Side-chain edits to a minibinder for AcrR

This site on the HTH-type transcriptional regulator AcrR poses a mixed chemical problem. Aromatic rings, methionines and leucines lie among charged and polar groups, so a binder has to cover greasy surface while compensating any polar atoms it takes out of water. The starting point is a 67-residue minibinder with two helices.

Target sequence: MRESTGGTRQRIQAVALELFTEQGYEKTSLREIAERLNVTKAALYYHFKSKDEIVSSFVDDRLRRMDELIEWAATQPATLATRRELIGRYADAIFAGELPSVMRFFEQNQTVLKSLTAGQQMRDRMMRLAHELCRGDDSPAAQLRATLTLFAVHSSWFAVRTPGITDDERRKIALEVADELLARIADES

Starting binder: SEDEEIDAKIKKLEEALARLDRQQEELLEEMEENPEHGMDYLYLLMYVLMAKAMARQRIRRLRERQQ

The two are predicted to dock like this:
């Protein structure tokens, strides 16, 4: 049975994260990753030429998913219903497991997070998402509300300090705040 | 033992927190030195703060399992 190229790539990423967590980035080799997956080193090299490429791919994959969300939103009417769906999909990516894996990676590899290029790329996608959240209402207040809607999701991790709060509760609170902001953005006529 | 495995995981997370603390300091320095790119660095700082919060939450959950 031939495994799909996308499936193998994702498995390499998952195993790399496990090994980076267990023994550290520096102590993990591409050979160890290939052995854990039971694939040849050549098969691994087809997808990633280095540990740095695996690391960069986590950021690249997030940027791609943000681009997909932006493209979807651009095809939709600029209404509250679309904005609610957009922020729900954005939050789900952050809370549903994909972002915790990416965030754990950022915990262990500081080089990508220090890159001005990575900062510029992430800011660009955030600004494009904010635009889609207020498309159809060009008022300055709508622009600020759209930006704060995205920040409500992120800031729920460091602004909410309640002991014992669950991920589901944190997500629910973030989305309640987001909805209050979005409700004041006018629909496209 | 399970407690020893949990202690090892906590130690790794504390080491990650120390690395993130250093990264936070470096980003603040870059923001100060490069004000025209301040928003780019501020966005990265937001992710560092999220990573620190997630690591602290995981440490708390692991410690609760030892209780």
């Amino acid at each position: 049975m031939r495994e799909s190229t996308g499936g193998t790539r994702q498995r390499i990423q998952a195993v790399a994260l496990e090994l980076f967590t267990e023994q550290g980035y520096e102590k993990t080799s591409l050979r160890e990753i290939a052995e854990r997956l039971n694939v040849t080193k050549a098969a691994l090299y087809y997808h990633f030429k280095s540990k740095d490429e695996i690391v960069s791919s986590f950021v690249d994959d997030r940027l791609r998913r943000m681009d997909e969300l932006i493209e979807w939103a651009a095809t939709q009417p600029a209404t509250l219903a679309t904005r609610r769906e957009l922020i729900g999909r954005y939050a789900d990516a952050i809370f549903a497991g994909e972002l915790p894996s990416v965030m754990r990676f950022f915990e262990q590899n500081q080089t990508v997070l220090k890159s001005l290029t990575a900062g510029q790329q992430m800011r660009d996608r955030m600004m494009r998402l904010a635009h889609e959240l207020c498309r159809g209402d060009d008022s300055p207040a709508a622009q600020l509300r759209a930006t704060l809607t995205l920040f409500a999701v992120h800031s729920s991790w460091f602004a909410v300090r309640t002991p014992g709060i669950t991920d589901d509760e944190r997500r629910k609170i973030a989305l309640e705040v987001a909805d209050e902001l979005l409700a004041r953005i006018a629909d496209e006529s | 033992s399970e407690d020893e495995e949990i202690d090892a995981k906590i130690k790794k997370l504390e080491e990650a927190l120390a690395r993130l603390d250093r990264q936070q300091e470096e980003l603040l320095e870059e923001m100060e030195e490069n004000p025209e790119h301040g928003m780019d660095y501020l966005y990265l700082l937001m992710y560092v703060l999220m990573a620190k919060a997630m690591a602290r939450q995981r440490i708390r959950r692991l410690r609760e399992r030892q209780q």

All structures and effects on binding here are computed, not measured, and reflect how a structure prediction model judges the interface. At the outset, binder helix 2 makes most of the contact, running from target L116 and R123, past H154, W157 and F158, to D167. Each design is built on the current lead, initially the starting binder.

1. L20→N in helix 1 and M39→D in helix 2 are together predicted to destabilize the complex. Binder L20 only grazes target E107, while M39 rests against target R123. The edited binder cannot be placed reliably, so there is no evidence that the aspartate pairs with that arginine, and neither edit can be singled out. The starting binder remains the current lead.

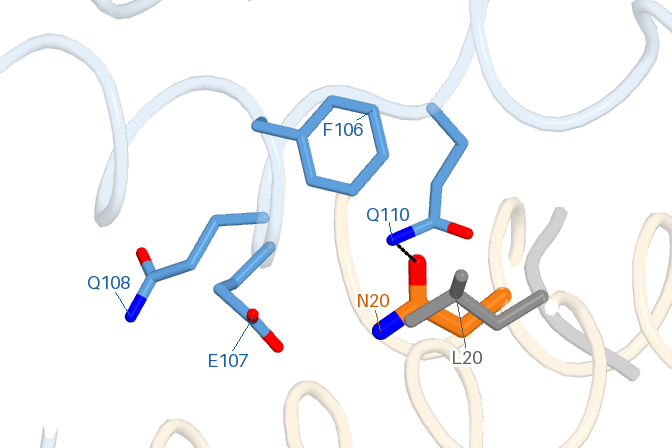
L20→N near target F106, E107, Q108 and Q110, with the old side chain gray, the new one orange and target residues blue. The close-ups each come from a single predicted structure, whose polar contacts are dashed; the discussion ignores those that don't recur across predictions.

2. M46→I and R60→Y, both in helix 2, are predicted to stabilize the complex. The shorter, branched isoleucine keeps target F151 and H154 but gives up M126 and F158. Binder R60 has no consistent partner, whereas tyrosine lies against target loop residues P163 and G164. Elsewhere, binder M54 loses target P100. The added loop contact may outweigh these losses, though the edits are not tested separately. Both are carried forward.

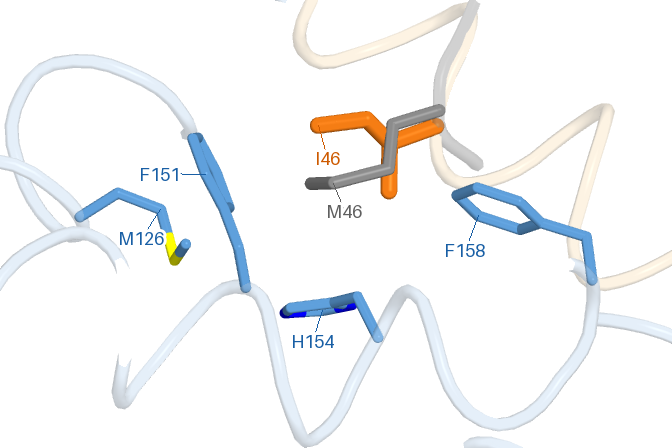
M46→I beside target M126, F151, H154 and F158.

3. Combining R19→K in helix 1 with Y60→R is predicted to destabilize the complex greatly. Binder R19 hydrogen-bonds to the backbone of target E107 and touches Q108, and Y60 covers the target loop. The new design has no dependable placement. Lysine may lack the reach and bonding geometry of arginine, but removal of the tyrosine could also contribute. Neither edit is kept.

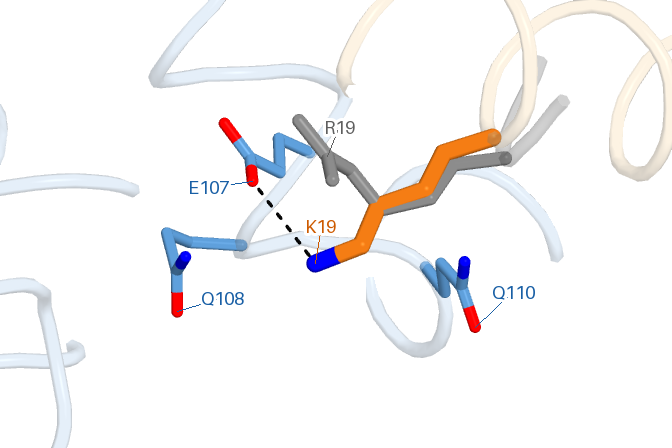
R19→K with target E107, Q108 and Q110.

4. A53→G, in helix 2, is predicted to stabilize the complex. Alanine's methyl group meets target W157 and F158, while glycine only brushes W157. Less contact does not itself explain a gain, and glycine usually makes a helix less stable. One possibility is that removing the methyl lets the helix settle more comfortably against these bulky rings. This design becomes the current lead.

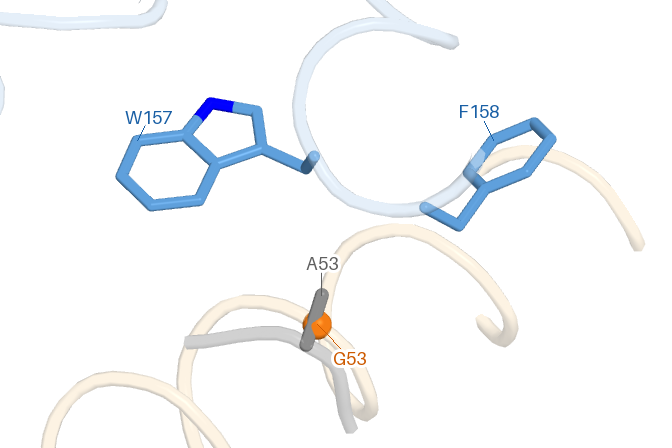
A53→G facing target W157 and F158.

5. At the same position, G53→S is predicted to destabilize the complex. Serine touches target W157 and hydrogen-bonds to its backbone, while binder M50 loses contact with target I94. Since both alanine and serine fare worse than glycine, space here is probably tight, and an added hydrogen bond seems not to repay the crowding. G53 stays.

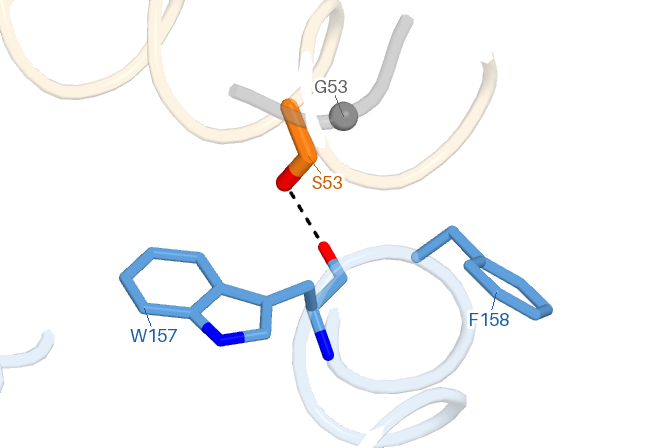
G53→S next to target W157 and F158.

6. The neighboring helix 2 edits L49→R and M50→H are predicted to destabilize the complex. Arginine retains leucine's contact with target F158 but brings a charge to it. Histidine hydrogen-bonds to target H154 and W157 and reaches L99, yet loses methionine's contacts with I94 and F158. Contacts also shift farther away, with binder L44 trading target A118 for F106. The aromatic patch may prefer nonpolar partners, although the cost cannot be divided between the edits. Both are dropped.

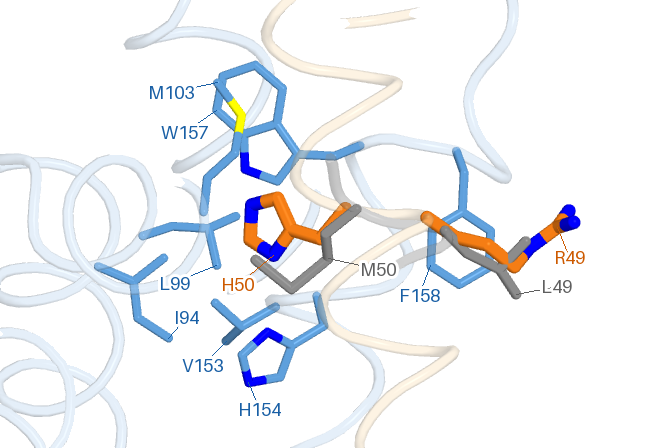
M50→H and L49→R among target I94, L99, H154, W157 and F158.

7. With M39→S and L49→I, the prediction is a destabilized complex. Serine still touches target R123 and isoleucine still touches F158, but binder M50 loses its own contact with F158. Serine offers less surface than methionine, and isoleucine's branch near the backbone may disturb its neighbor, so either could be responsible. The current lead is unchanged.

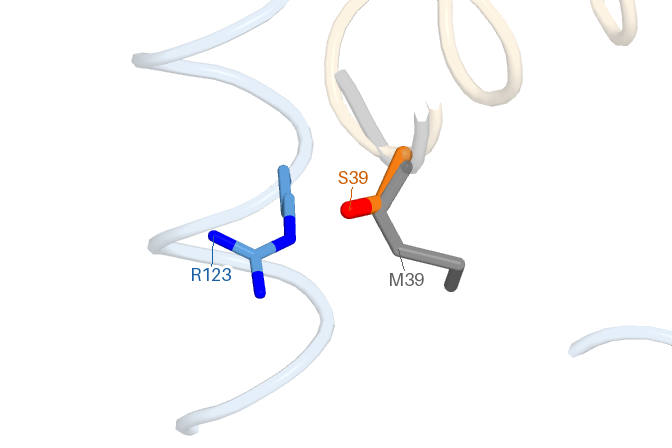
M39→S alongside target R123.

8. R19→H together with L49→V is predicted to destabilize the complex. Histidine hydrogen-bonds to target Q110, replacing arginine's bond to the E107 backbone and its contact with Q108. Valine stays against target F158, but binder M50 again loses that ring. Seeing this with both isoleucine and valine suggests that β-branching at 49 unsettles the adjacent packing, though neither design isolates it. R19 and L49 are retained.

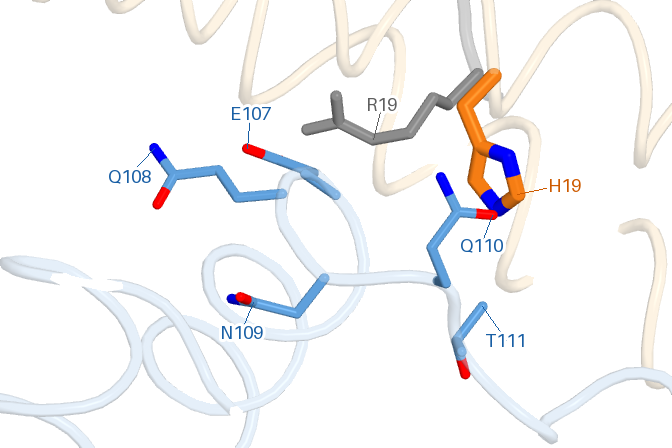
R19→H near target E107, Q108 and Q110.

9. Shortening a helix 1 side chain with Q23→N is predicted to stabilize the complex. Glutamine simply leans on target L113. Asparagine hydrogen-bonds to the L113 backbone and touches target Q110 and K114. Binder R19 also gains target Q110, and binder Y47 gains target L99. The amide chemistry is the same, so the benefit probably comes from holding it at a more suitable distance. N23 joins the current lead.

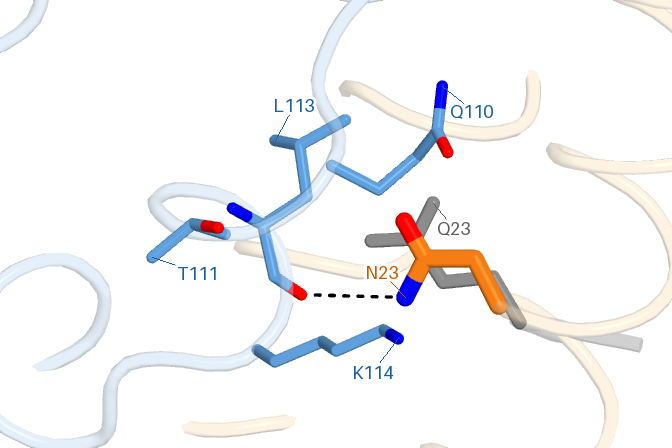
Q23→N with target Q110, T111, L113 and K114.

10. In helix 2, Y43→T and Y47→R are predicted to destabilize the complex severely. Binder Y43 lies against target R123, M126 and F151, and Y47 sits among target L99, M103, M122 and H154. No trustworthy arrangement emerges for the edited pair. Threonine would probably leave a gap, and arginine would put a charge in largely nonpolar surroundings, but their shares of the loss are unknown. Both tyrosines stay.

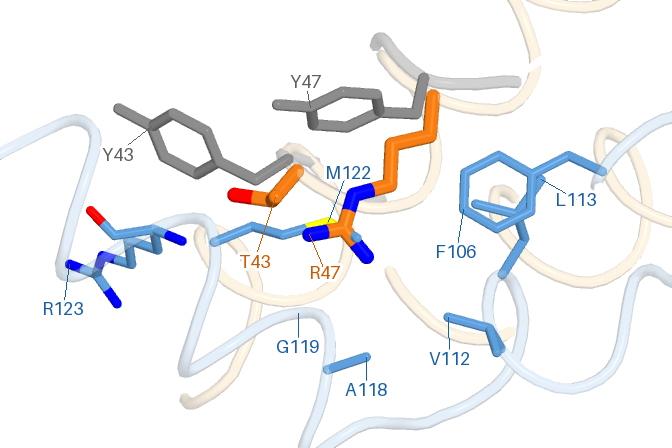
Y47→R and Y43→T laid onto the earlier design's pose, with target F106, L113, M122 and R123.

11. Y60→L is predicted to leave the stability of the complex about the same. Leucine keeps the contact with target P163 and lets go of G164. Nonpolar contact with the proline may be all that this end of helix 2 needs. The current lead keeps Y60.

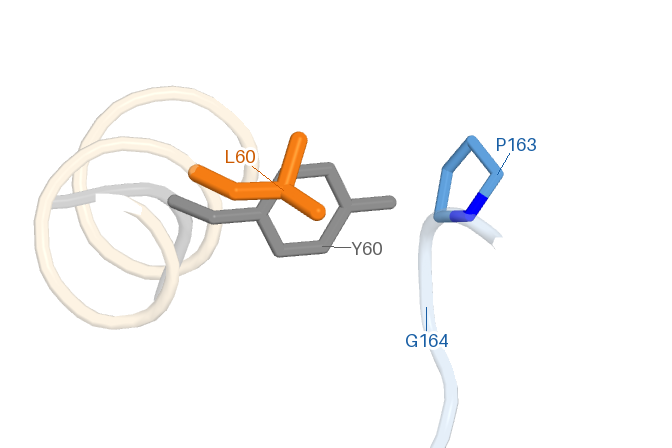
Y60→L beside target P163 and G164.

12. L13→I in helix 1, paired with M39→K, is predicted to destabilize the complex. Binder L13 has only a glancing contact with target E107, and isoleucine finds no regular partner. Lysine still lies against target R123, but now places one positive charge near another. The bond from binder N23 to the target L113 backbone also disappears, as does the contact of binder Y47 with target L99. Repulsion is a plausible cause, though an effect of I13 is not excluded. Neither edit is carried forward.

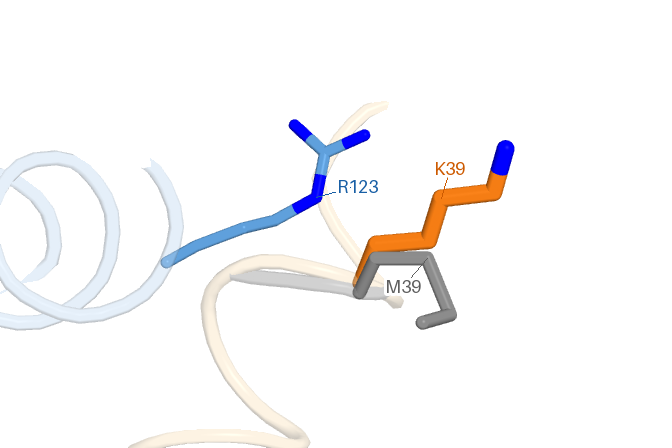
M39→K next to target R123.

13. Y60→F is predicted to be roughly neutral. Phenylalanine covers target P163 and G164 as tyrosine does, while binder R61 exchanges its salt bridge with target D167 for a hydrogen bond to the I165 backbone. Taken with the leucine result, this suggests that neither the hydroxyl nor the ring is essential. Y60 remains.

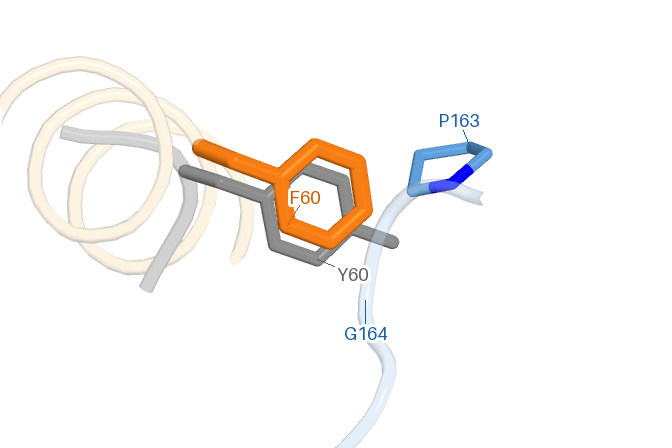
Y60→F against target P163 and G164.

14. M50→T and M54→Y, a helical turn apart, are predicted to destabilize the complex. Threonine hydrogen-bonds to target H154 and touches L99 and W157, but no longer reaches F158. Tyrosine keeps the contacts of M54 with target M103 and W157 and adds L99 and P100. Meanwhile binder R19 swaps its backbone bond for a salt bridge with target E107. Poorer coverage of the aromatic patch may outweigh the gains, or the tyrosine may be too bulky. Both methionines are kept.

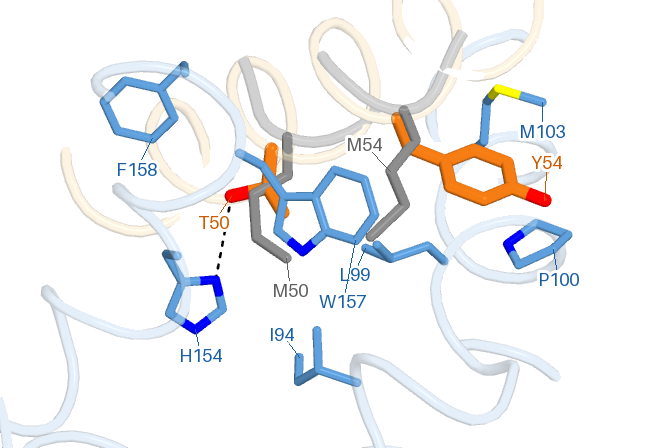
M50→T and M54→Y among target L99, P100, M103, H154, W157 and F158.

15. On its own, M50→E is predicted to destabilize the complex sharply. Glutamate hydrogen-bonds to target H154 and still meets W157, but loses F158. In helix 1, binder N23 loses its bond to the target L113 backbone. Stripping water from a carboxylate among these rings probably costs more than the new bond returns. Histidine and threonine at 50 fit the same reading, but only this design isolates the position. The edit is discarded.

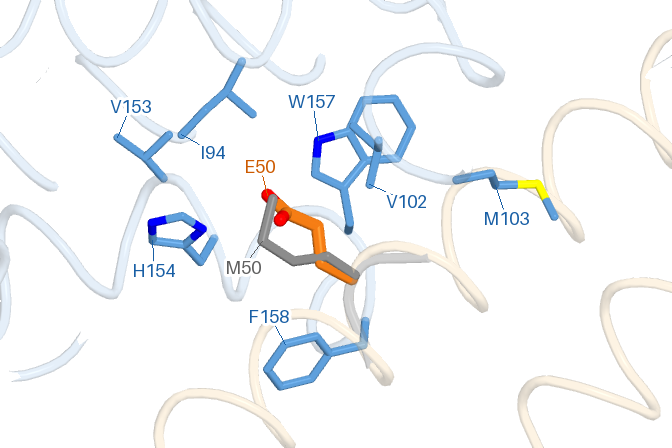
M50→E surrounded by target I94, M103, H154, W157 and F158.

The best overall is design 9, which carries Q23→N, M46→I, A53→G and R60→Y. It is predicted to form a far more stable complex than the starting binder, with a confidently modelled interface.

Final binder: SEDEEIDAKIKKLEEALARLDRNQEELLEEMEENPEHGMDYLYLLIYVLMAKGMARQRIYRLRERQQ

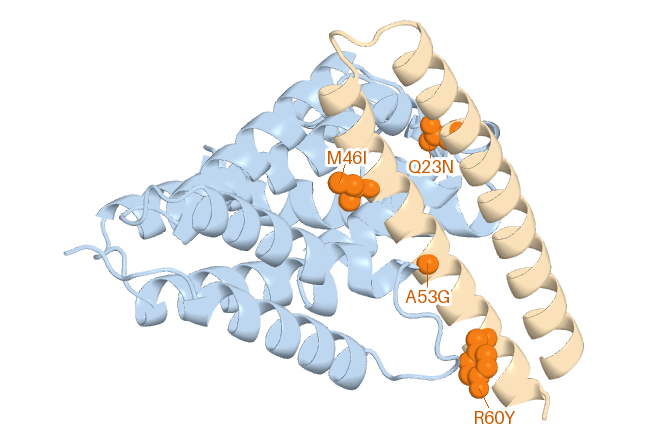
The whole final complex, with the target pale blue, the binder pale orange and side chains that differ from the start as orange spheres.

The predictions favor a nonpolar face on binder helix 2. Y43 and Y47 cover the target's methionine-rich surface, while I46, L49, M50 and M54 meet the rings of target F151, H154, W157 and F158. Position 50 does best with flexible, nonpolar methionine, and 53 with no side chain. Position 60 accepts tyrosine, phenylalanine or leucine against target P163.

Around this core, the favored design uses binder R19 and the short amide of N23 to reach the target backbone at E107 and L113. Binder E26, D40, R58 and R61 form modelled salt bridges with target K114, R123, E107 and D167, respectively, though no edit tests them.

The clearest things to avoid are a carboxylate at binder position 50 and added bulk at 53. Paired edits also argue, less directly, against replacing R19, the Y43 and Y47 pair or L49, and against polar or charged residues at 39 and 50. At the target's aromatic patch, the predictions favor nonpolar fit over extra hydrogen bonds.